# Tuning a helical minibinder against a SnoaL-like domain protein

The starting design is a 68-residue minibinder that rests its second and third helices against a SnoaL-like domain protein from Thermaceae. Every structure and binding effect described here is a computed prediction, with no measurement behind it.

Target: MTRARYEAYIRRFNAQDLSVFEEFLWPEVRVLNGTLELLGREAMQAHYARIWRTFRETLEIERWVGDGEGVAVQMRAHFEALRDDPASPFGPVAAGERFEFEGLVLYRVQDGRFTEIRVAYNRFTHTDREGRKRELGIPH

Starting design: SPEDEAARERLIAEMARALGRFRASIPSSPTPLEREFEAGYALEAFERLIAEGDFARAQMIVDYLASQ

Structure prediction before any mutation:
């Protein structure tokens, strides 16, 4: 996995393009995100389809280390609720609320596709509609 | 407090019913896998809110699931 190919993945992810997972994931990809475990490309697509129904999600890569077998990134993720959602992945939200993830993501790579994705949280924060911030426990 | 424990017990019972009916409808949904994730998100959030004593937001989850 080259940096350029990884950045192409991130651009499509940040466009909320669900078809990106067909190109970048093995069919049996394993995703570990806190207590959340996803098995298979279809589970990944369904998970993000539900998130992106409510949130605009934007990933920022602060550091990148990679070779042909793996990628490790220091990442920020920004979530903005575009609508009210009582059953969001982060609990009930109102439009305009925001969440921020800071952490590390480790990918295993085979033939330019991810076979495993592991997410480790350093910080997870919530900002309400009035701009008040609080740190959350690890959501997963 | 006795009032908080009564509220917690009532909400847990309501959630069990609402979630059970929601999950029973999943096989007939056009997007069953997304609904399975929704049910899981709702349950996880509910458990945290109950533990924190945020009964108002826990009720929002119950009402949403019951309305689906």
């Amino acid at each position: 996995m080259t940096r350029a190919r990884y950045e192409a993945y991130i651009r499509r992810f940040n466009a909320q393009d669900l078809s990106v997972f067909e190109e970048f994931l093995w069919p049996e990809v394993r995703v570990l995100n806190g207590t959340l475990e996803l098995l298979g490309r279809e589970a990944m697509q369904a998970h993000y389809a539900r998130i992106w129904r409510t949130f605009r999600e934007t990933l920022e890569i602060e550091r990148w280390v990679g070779d042909g077998e793996g990628v490790a990134v220091q990442m920020r993720a920004h979530f903005e609720a575009l609508r009210d959602d009582p059953a969001s992945p982060f609990g009930p939200v109102a439009a305009g609320e925001r969440f921020e993830f800071e952490g590390l993501v480790l990918y295993r790579v085979q033939d330019g596709r991810f076979t495993e994705i592991r997410v480790a949280y350093n910080r997870f924060t919530h900002t309400d509609r009035e701009g008040r911030k609080r740190e959350l426990g690890i959501p997963h | 407090s006795p009032e908080d424990e009564a509220a917690r017990e009532r909400l847990i019972a309501e959630m069990a019913r609402a979630l059970g009916r929601f999950r029973a409808s999943i096989p007939s949904s056009p997007t069953p896998l997304e609904r399975e994730f929704e049910a899981g998100y709702a349950l996880e959030a509910f458990e945290r809110l109950i533990a924190e004593g945020d009964f108002a937001r826990a009720q929002m989850i119950v009402d949403y699931l019951a309305s689906q």

Binder helix 2 supplies most of the interface. Its L33, F37 and Y41 lie along a target helix bearing A46 and H47, while its E34 and E38 form salt bridges with target R53 and R50, respectively. Helix 3 meets the target loop that runs from P86 to P92. Each variant below is made from, and compared with, the best design so far, called the template.

## A45N

Binder A45, on helix 2, only grazes target G91. With asparagine here, the design is predicted to bind better and becomes the template. N45 hydrogen-bonds to the backbone of target S88 and P89 and rests against G91. Its amide probably helps by engaging loop backbone groups that a methyl cannot bond with.

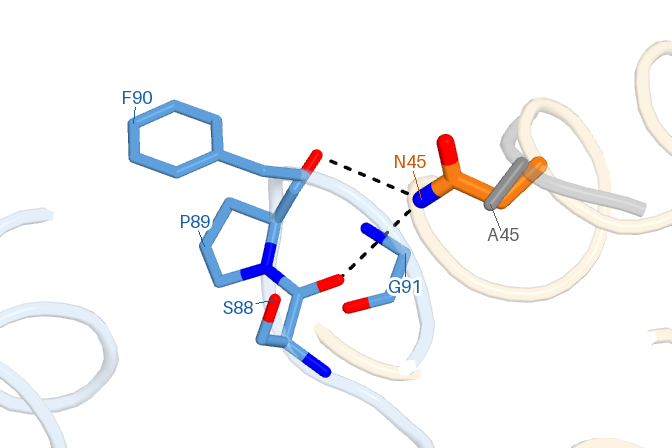
A45N beside target S88, P89, F90 and G91, with the old side chain gray, the new one orange and target residues blue. Throughout, dashed lines are the polar contacts of just the one model drawn; some don't hold up in repeat predictions, and the text doesn't count them.

## F37Y/Y41T

Binder F37 sits among target L38, A43, A46 and H47, while Y41 hydrogen-bonds to target H47 and touches P89. Changing both is expected to reduce affinity sharply. Y37 takes over the bond to H47 but leaves the leucine and alanines, and T41 hardly reaches P89. Lost nonpolar contact at either position could be responsible.

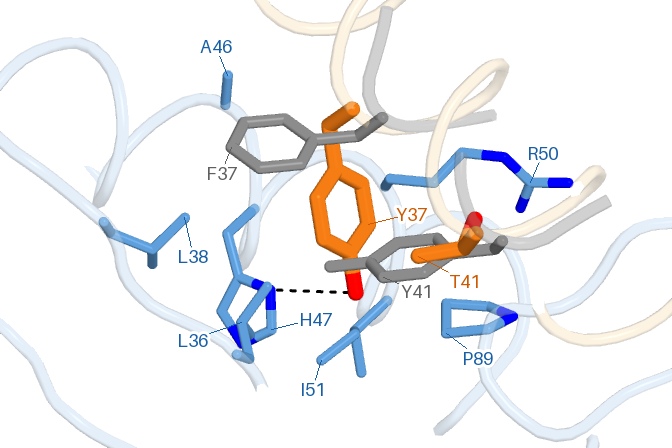
F37Y/Y41T with target residues including L38, A46, H47, R50 and P89.

## E44H/M60Q

Binder E44 makes only glancing contact with target T35, and M60 lies against target P92. The modelled interaction gets stronger, so both mutations join the template. H44 hydrogen-bonds to the backbone of target P139 and leans on H140, while Q60 stays on P92. The new hold on the target's C-terminus is a plausible reason, though neither mutation is tested alone.

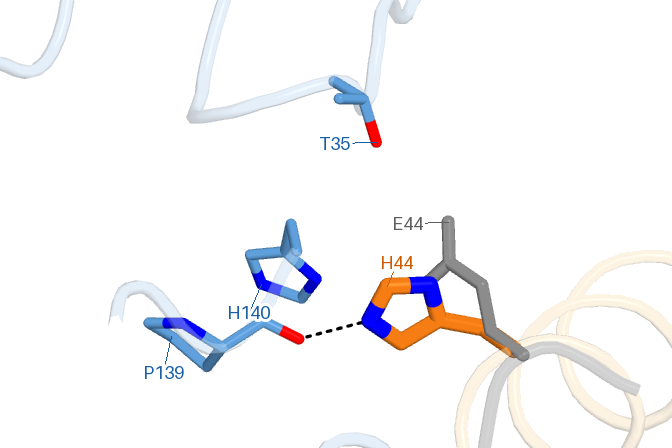
E44H near target T35, P139 and H140.

## Y41S

In this template, binder Y41 hydrogen-bonds to target H47 and also contacts R50, S88 and P89. Serine is expected to hurt. It keeps just a faint touch on P89, which suggests that it is too short to span the space between the target's helix and loop.

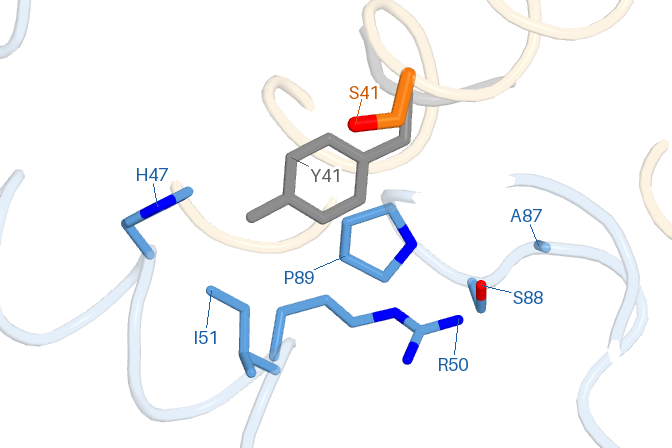
Y41S among target H47, R50, I51, A87, S88 and P89.

## E34R

Binder E34 lies over target A46 and A49 and pairs with R53. The arginine variant is predicted to bind far worse, and it cannot be placed reliably on the target. The charge reversal probably replaces a salt bridge with repulsion from target R50 and R53.

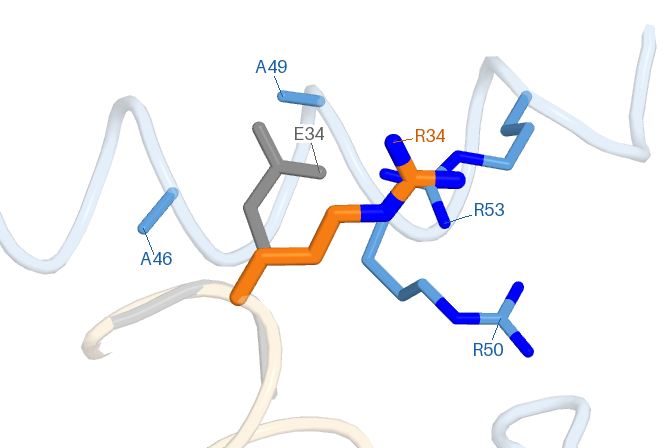
E34R laid onto the template's pose, beside target A46, A49, R50 and R53.

## R57V

On helix 3, binder R57 donates a hydrogen bond to the backbone of target P92. Valine makes the modelled interaction much weaker, leaving no dependable binding geometry. A short, nonpolar side chain cannot supply that bond, which may be what fastens helix 3 to the loop.

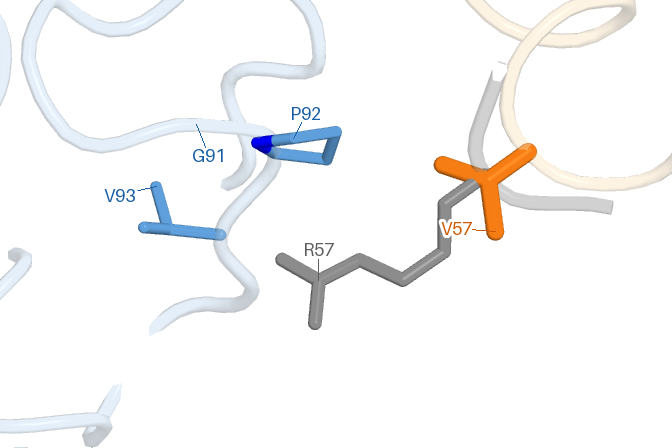
R57V next to target G91, P92 and V93.

## E38W/Y64W

Binder E38 pairs with target R50 and touches A87, close to the like charge of D85. Binder Y64 covers target P86 and A87. Tryptophan at both positions is expected to hurt badly. With the binder's placement now uncertain, there are no new contacts to interpret, but the missing salt bridge and the added bulk are both candidates.

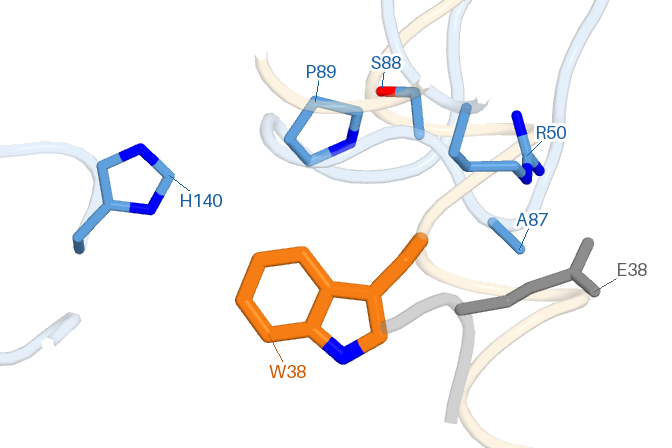
E38W overlaid on the template's pose, with target R50, A87, S88, P89 and H140.

## N45F

Binder N45 bonds to the target backbone at S88 and P89. With phenylalanine in its place, predicted binding is far worse and no convincing complex emerges. The ring cannot make those bonds, and because the small alanine was accommodated here, crowding may contribute too.

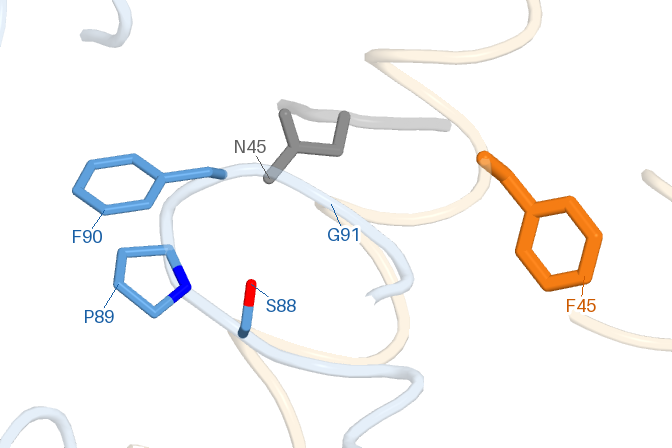
N45F superimposed on the template's pose, against target S88 through G91.

## L33Y

Binder L33 contacts target E42 and A46. Tyrosine is expected to reduce affinity greatly. Y33 keeps both neighbors and even adds a hydrogen bond to E42, while binder E34 loses contact with target A46. These small shifts do not readily explain so large a drop.

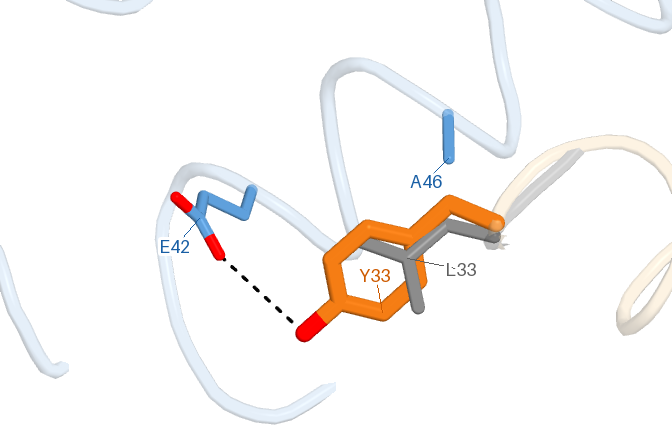
L33Y beside target E42 and A46.

## Y41W

Binder Y41 lies among target H47, R50, S88 and P89, with its hydroxyl bonded to H47. Tryptophan is expected to enhance affinity, and it is carried forward. W41 gives up the hydrogen bond but retains those neighbors and also reaches target I51. Nearby, binder E34 shifts from target A49 to R50. Filling the space between helix and loop appears to be worth more than the hydroxyl's bond.

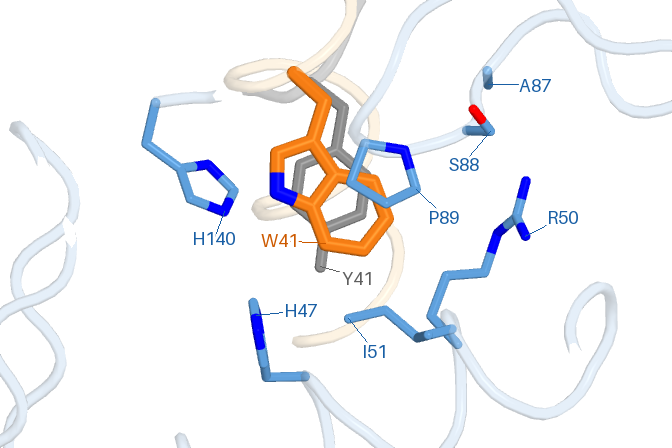
Y41W with target residues including H47, R50, I51, S88 and P89.

## W41Y/N45Q

In the new template, binder W41 spans target H47, I51 and P89, while N45 bonds to the backbone of target P89 and touches F90 and G91. Restoring tyrosine and lengthening the amide gives a variant that is predicted to bind worse.

Y41 regains its bond to H47 but loses I51. Q45 bonds to the backbone of target P89 and P139, while binder R48 loses a bond to target F90. Tyrosine has already fared worse than tryptophan, so the reversion alone might account for the result.

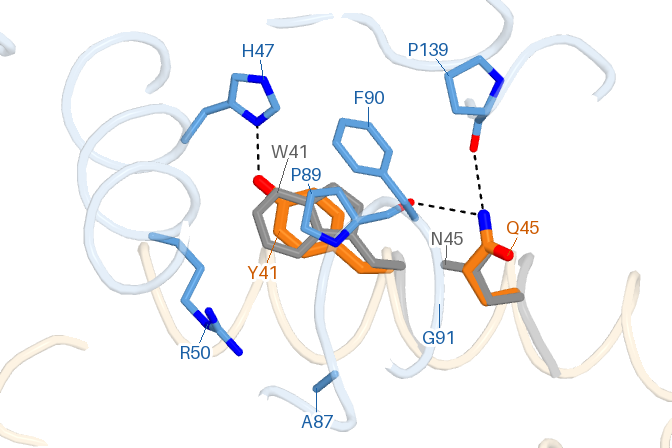
W41Y/N45Q with target residues including H47, R50, P89, F90 and P139.

## L49F

Binder L49 just brushes target P92. The modelled interaction gets weaker with phenylalanine, whose ring settles against target G91 instead. The contacts offer no clear reason for the loss.

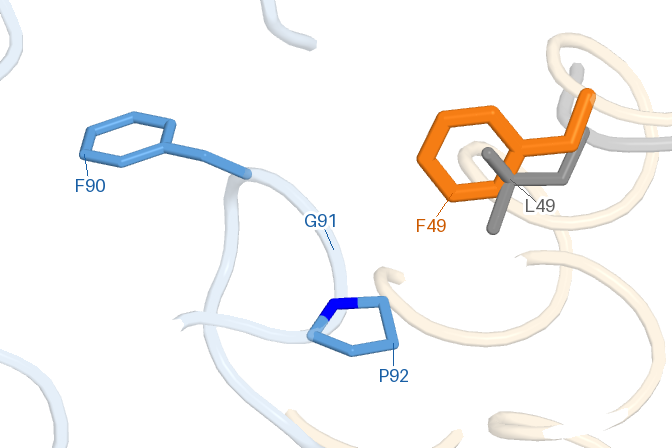
L49F alongside target F90, G91 and P92.

## N45Q/R48F

Binder N45 and R48 hydrogen-bond to the backbone of target P89 and F90, respectively, with R48 also near the positive charge of target R134. Together, these mutations are expected to hurt severely, and the variant has no trustworthy docked position. Phenylalanine removes the like charge but also the ability to bond to F90. Since Q45 still reached the loop in W41Y/N45Q, R48F is a reasonable suspect, although its effect is not isolated.

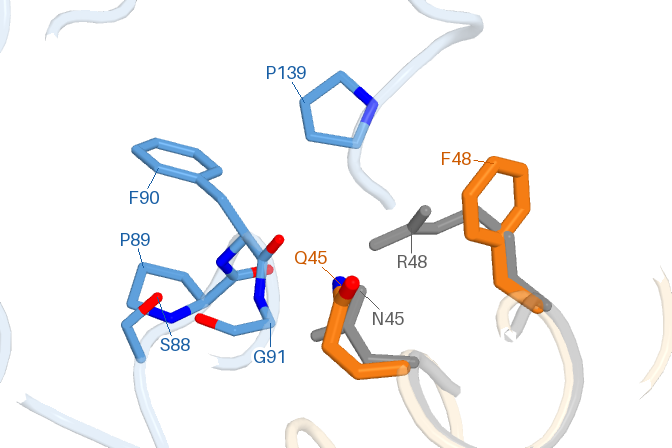
N45Q/R48F laid onto the template's pose, near target S88 through G91 and P139.

## R57F

Binder R57 rests on target P92 and bonds to its backbone. The phenylalanine variant is predicted to bind much worse, and how it would sit is unresolved. Both a small and a large hydrophobic residue have now fared poorly here, suggesting that the position depends on a long hydrogen-bond donor.

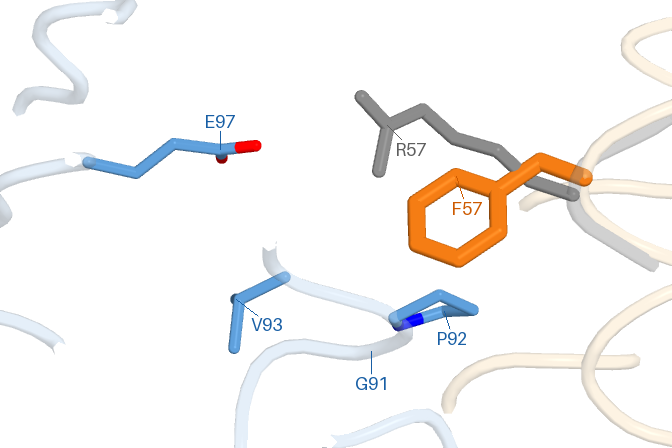
R57F overlaid on the template's pose, with target G91, P92, V93 and E97.

## E34G/I61V

Binder E34 touches target A46 and R50 and pairs with R53, while I61 contacts target P92. A large loss of affinity is expected from this pair. G34 makes no lasting contact, whereas V61 still meets P92. The lost salt bridge and glycine's tendency to loosen helices are likely factors, but a cost from valine cannot be excluded.

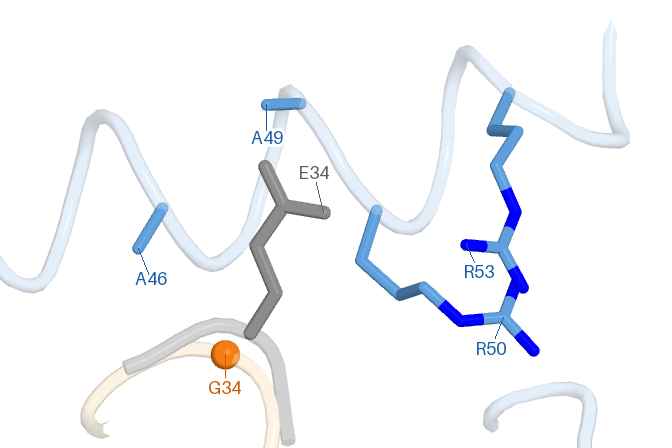
E34G facing target A46, A49, R50 and R53.

## W41T

Binder W41 nestles among target H47, R50, I51, S88 and P89. Threonine leaves the modelled interaction far weaker. T41 merely skims target A87 and P89, and binder E38 loses its contact with A87. As with serine, a small side chain seems to leave this space unfilled.

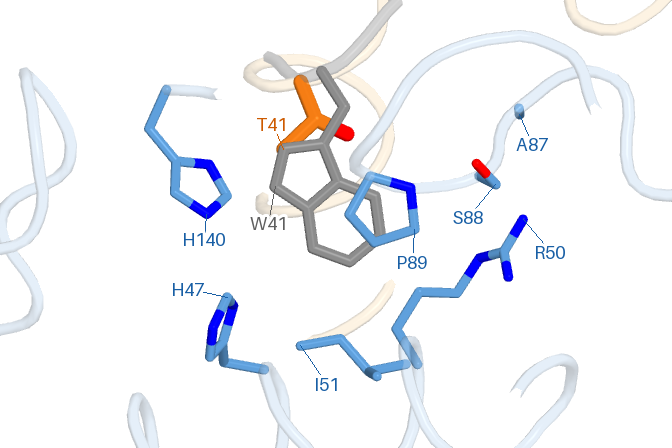
W41T with target residues including H47, R50, I51, A87 and P89.

## E38S/Y64H

Binder E38 forms a salt bridge with target R50, and Y64 lies on target P86 and A87. This variant is predicted to bind worse. S38 makes a hydrogen bond to R50 in place of the salt bridge, H64 retains only P86, and binder H44 slips off target H140. Weaker charge pairing and thinner coverage of the loop may each play a part.

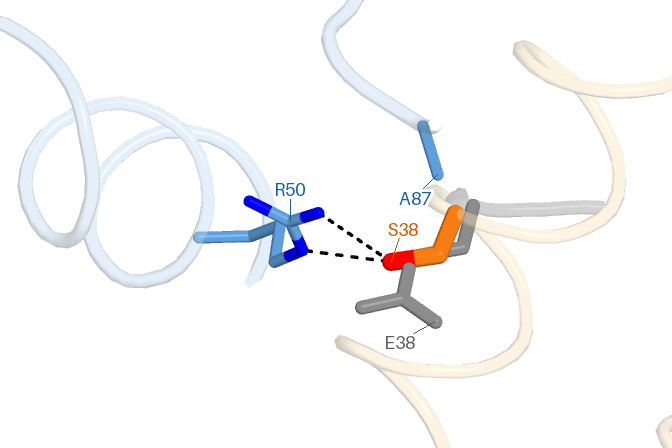
E38S beside target R50 and A87.

## H44N

Binder H44 bonds to the backbone of target P139 and sits against H140. Asparagine is expected to reduce affinity substantially. N44 has no persistent partner on the target. Elsewhere, binder N45 gains a bond to the backbone of target G91, and binder R57 comes near the like charge of target R134. The histidine ring probably offers a reach and a flat surface that the amide cannot match.

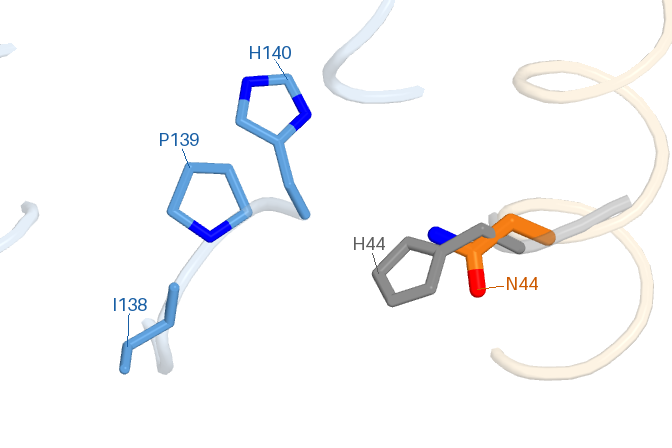
H44N near target I138, P139 and H140.

## E34R alongside W41

This mutation now goes into the template carrying W41, where binder E34 contacts target A46 and R50 and pairs with R53. Predicted binding is again far worse, with no reliable arrangement of the complex. The tryptophan apparently cannot offset a positive charge facing the target's arginines.

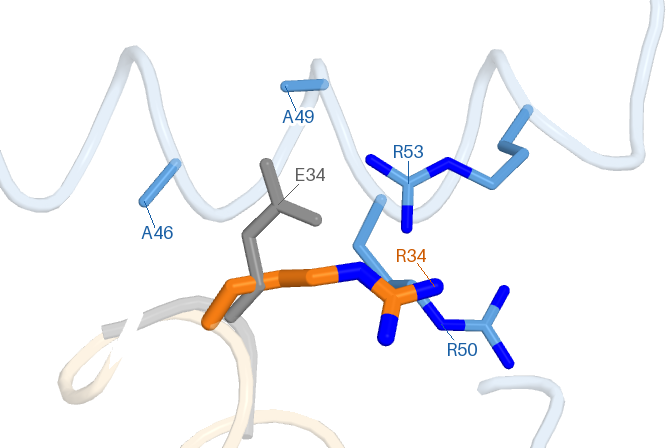
E34R superimposed on the W41 template's pose, with target A46, A49, R50 and R53.

## The final design: Y41W/E44H/A45N/M60Q

The best design overall is predicted to bind far better than the start, and its interface is modelled with confidence.

Final design: SPEDEAARERLIAEMARALGRFRASIPSSPTPLEREFEAGWALHNFERLIAEGDFARAQQIVDYLASQ

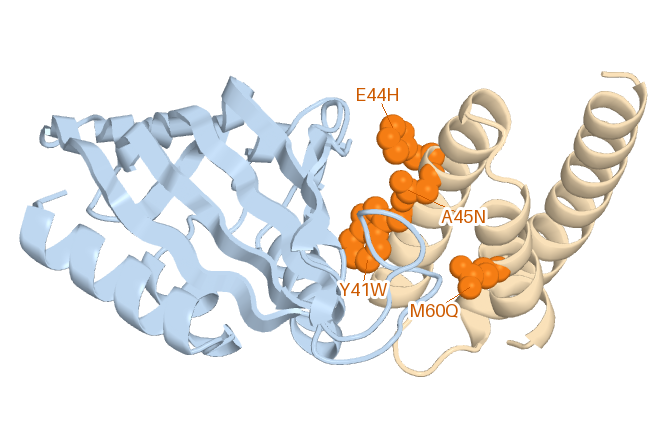
The final complex, with the target pale blue, the binder pale orange and the side chains of Y41W/E44H/A45N/M60Q as orange spheres.

## What this target wants from a binder

Along the target helix, the predictions favor nonpolar contact flanked by acidic side chains. Binder position 41 does best with a large aromatic between the target's helix and loop: tryptophan beats tyrosine, and small polar residues fall short. Binder E34 and E38 complement target R53 and R50, with the clearer evidence for E34. Binder L33 and F37 are worth keeping, though F37 was changed only as part of a pair.

At the target's loop and C-terminus, the predictions favor side chains that hydrogen-bond to backbone. Binder H44 reaches target P139, and binder N45, R48 and R57 reach target P89, F90 and P92, respectively. Binder Q60, I61 and Y64 cover the loop's prolines, although their individual contributions, like that of R48, remain untested.

The changes to avoid in the binder are a positive charge at 34, a small residue at 41, asparagine at 44, and hydrophobic replacements for the backbone-bonding side chains. Extra bulk is predicted to help at 41, but aromatic rings at 33, 45, 49 and 57 are all expected to hurt.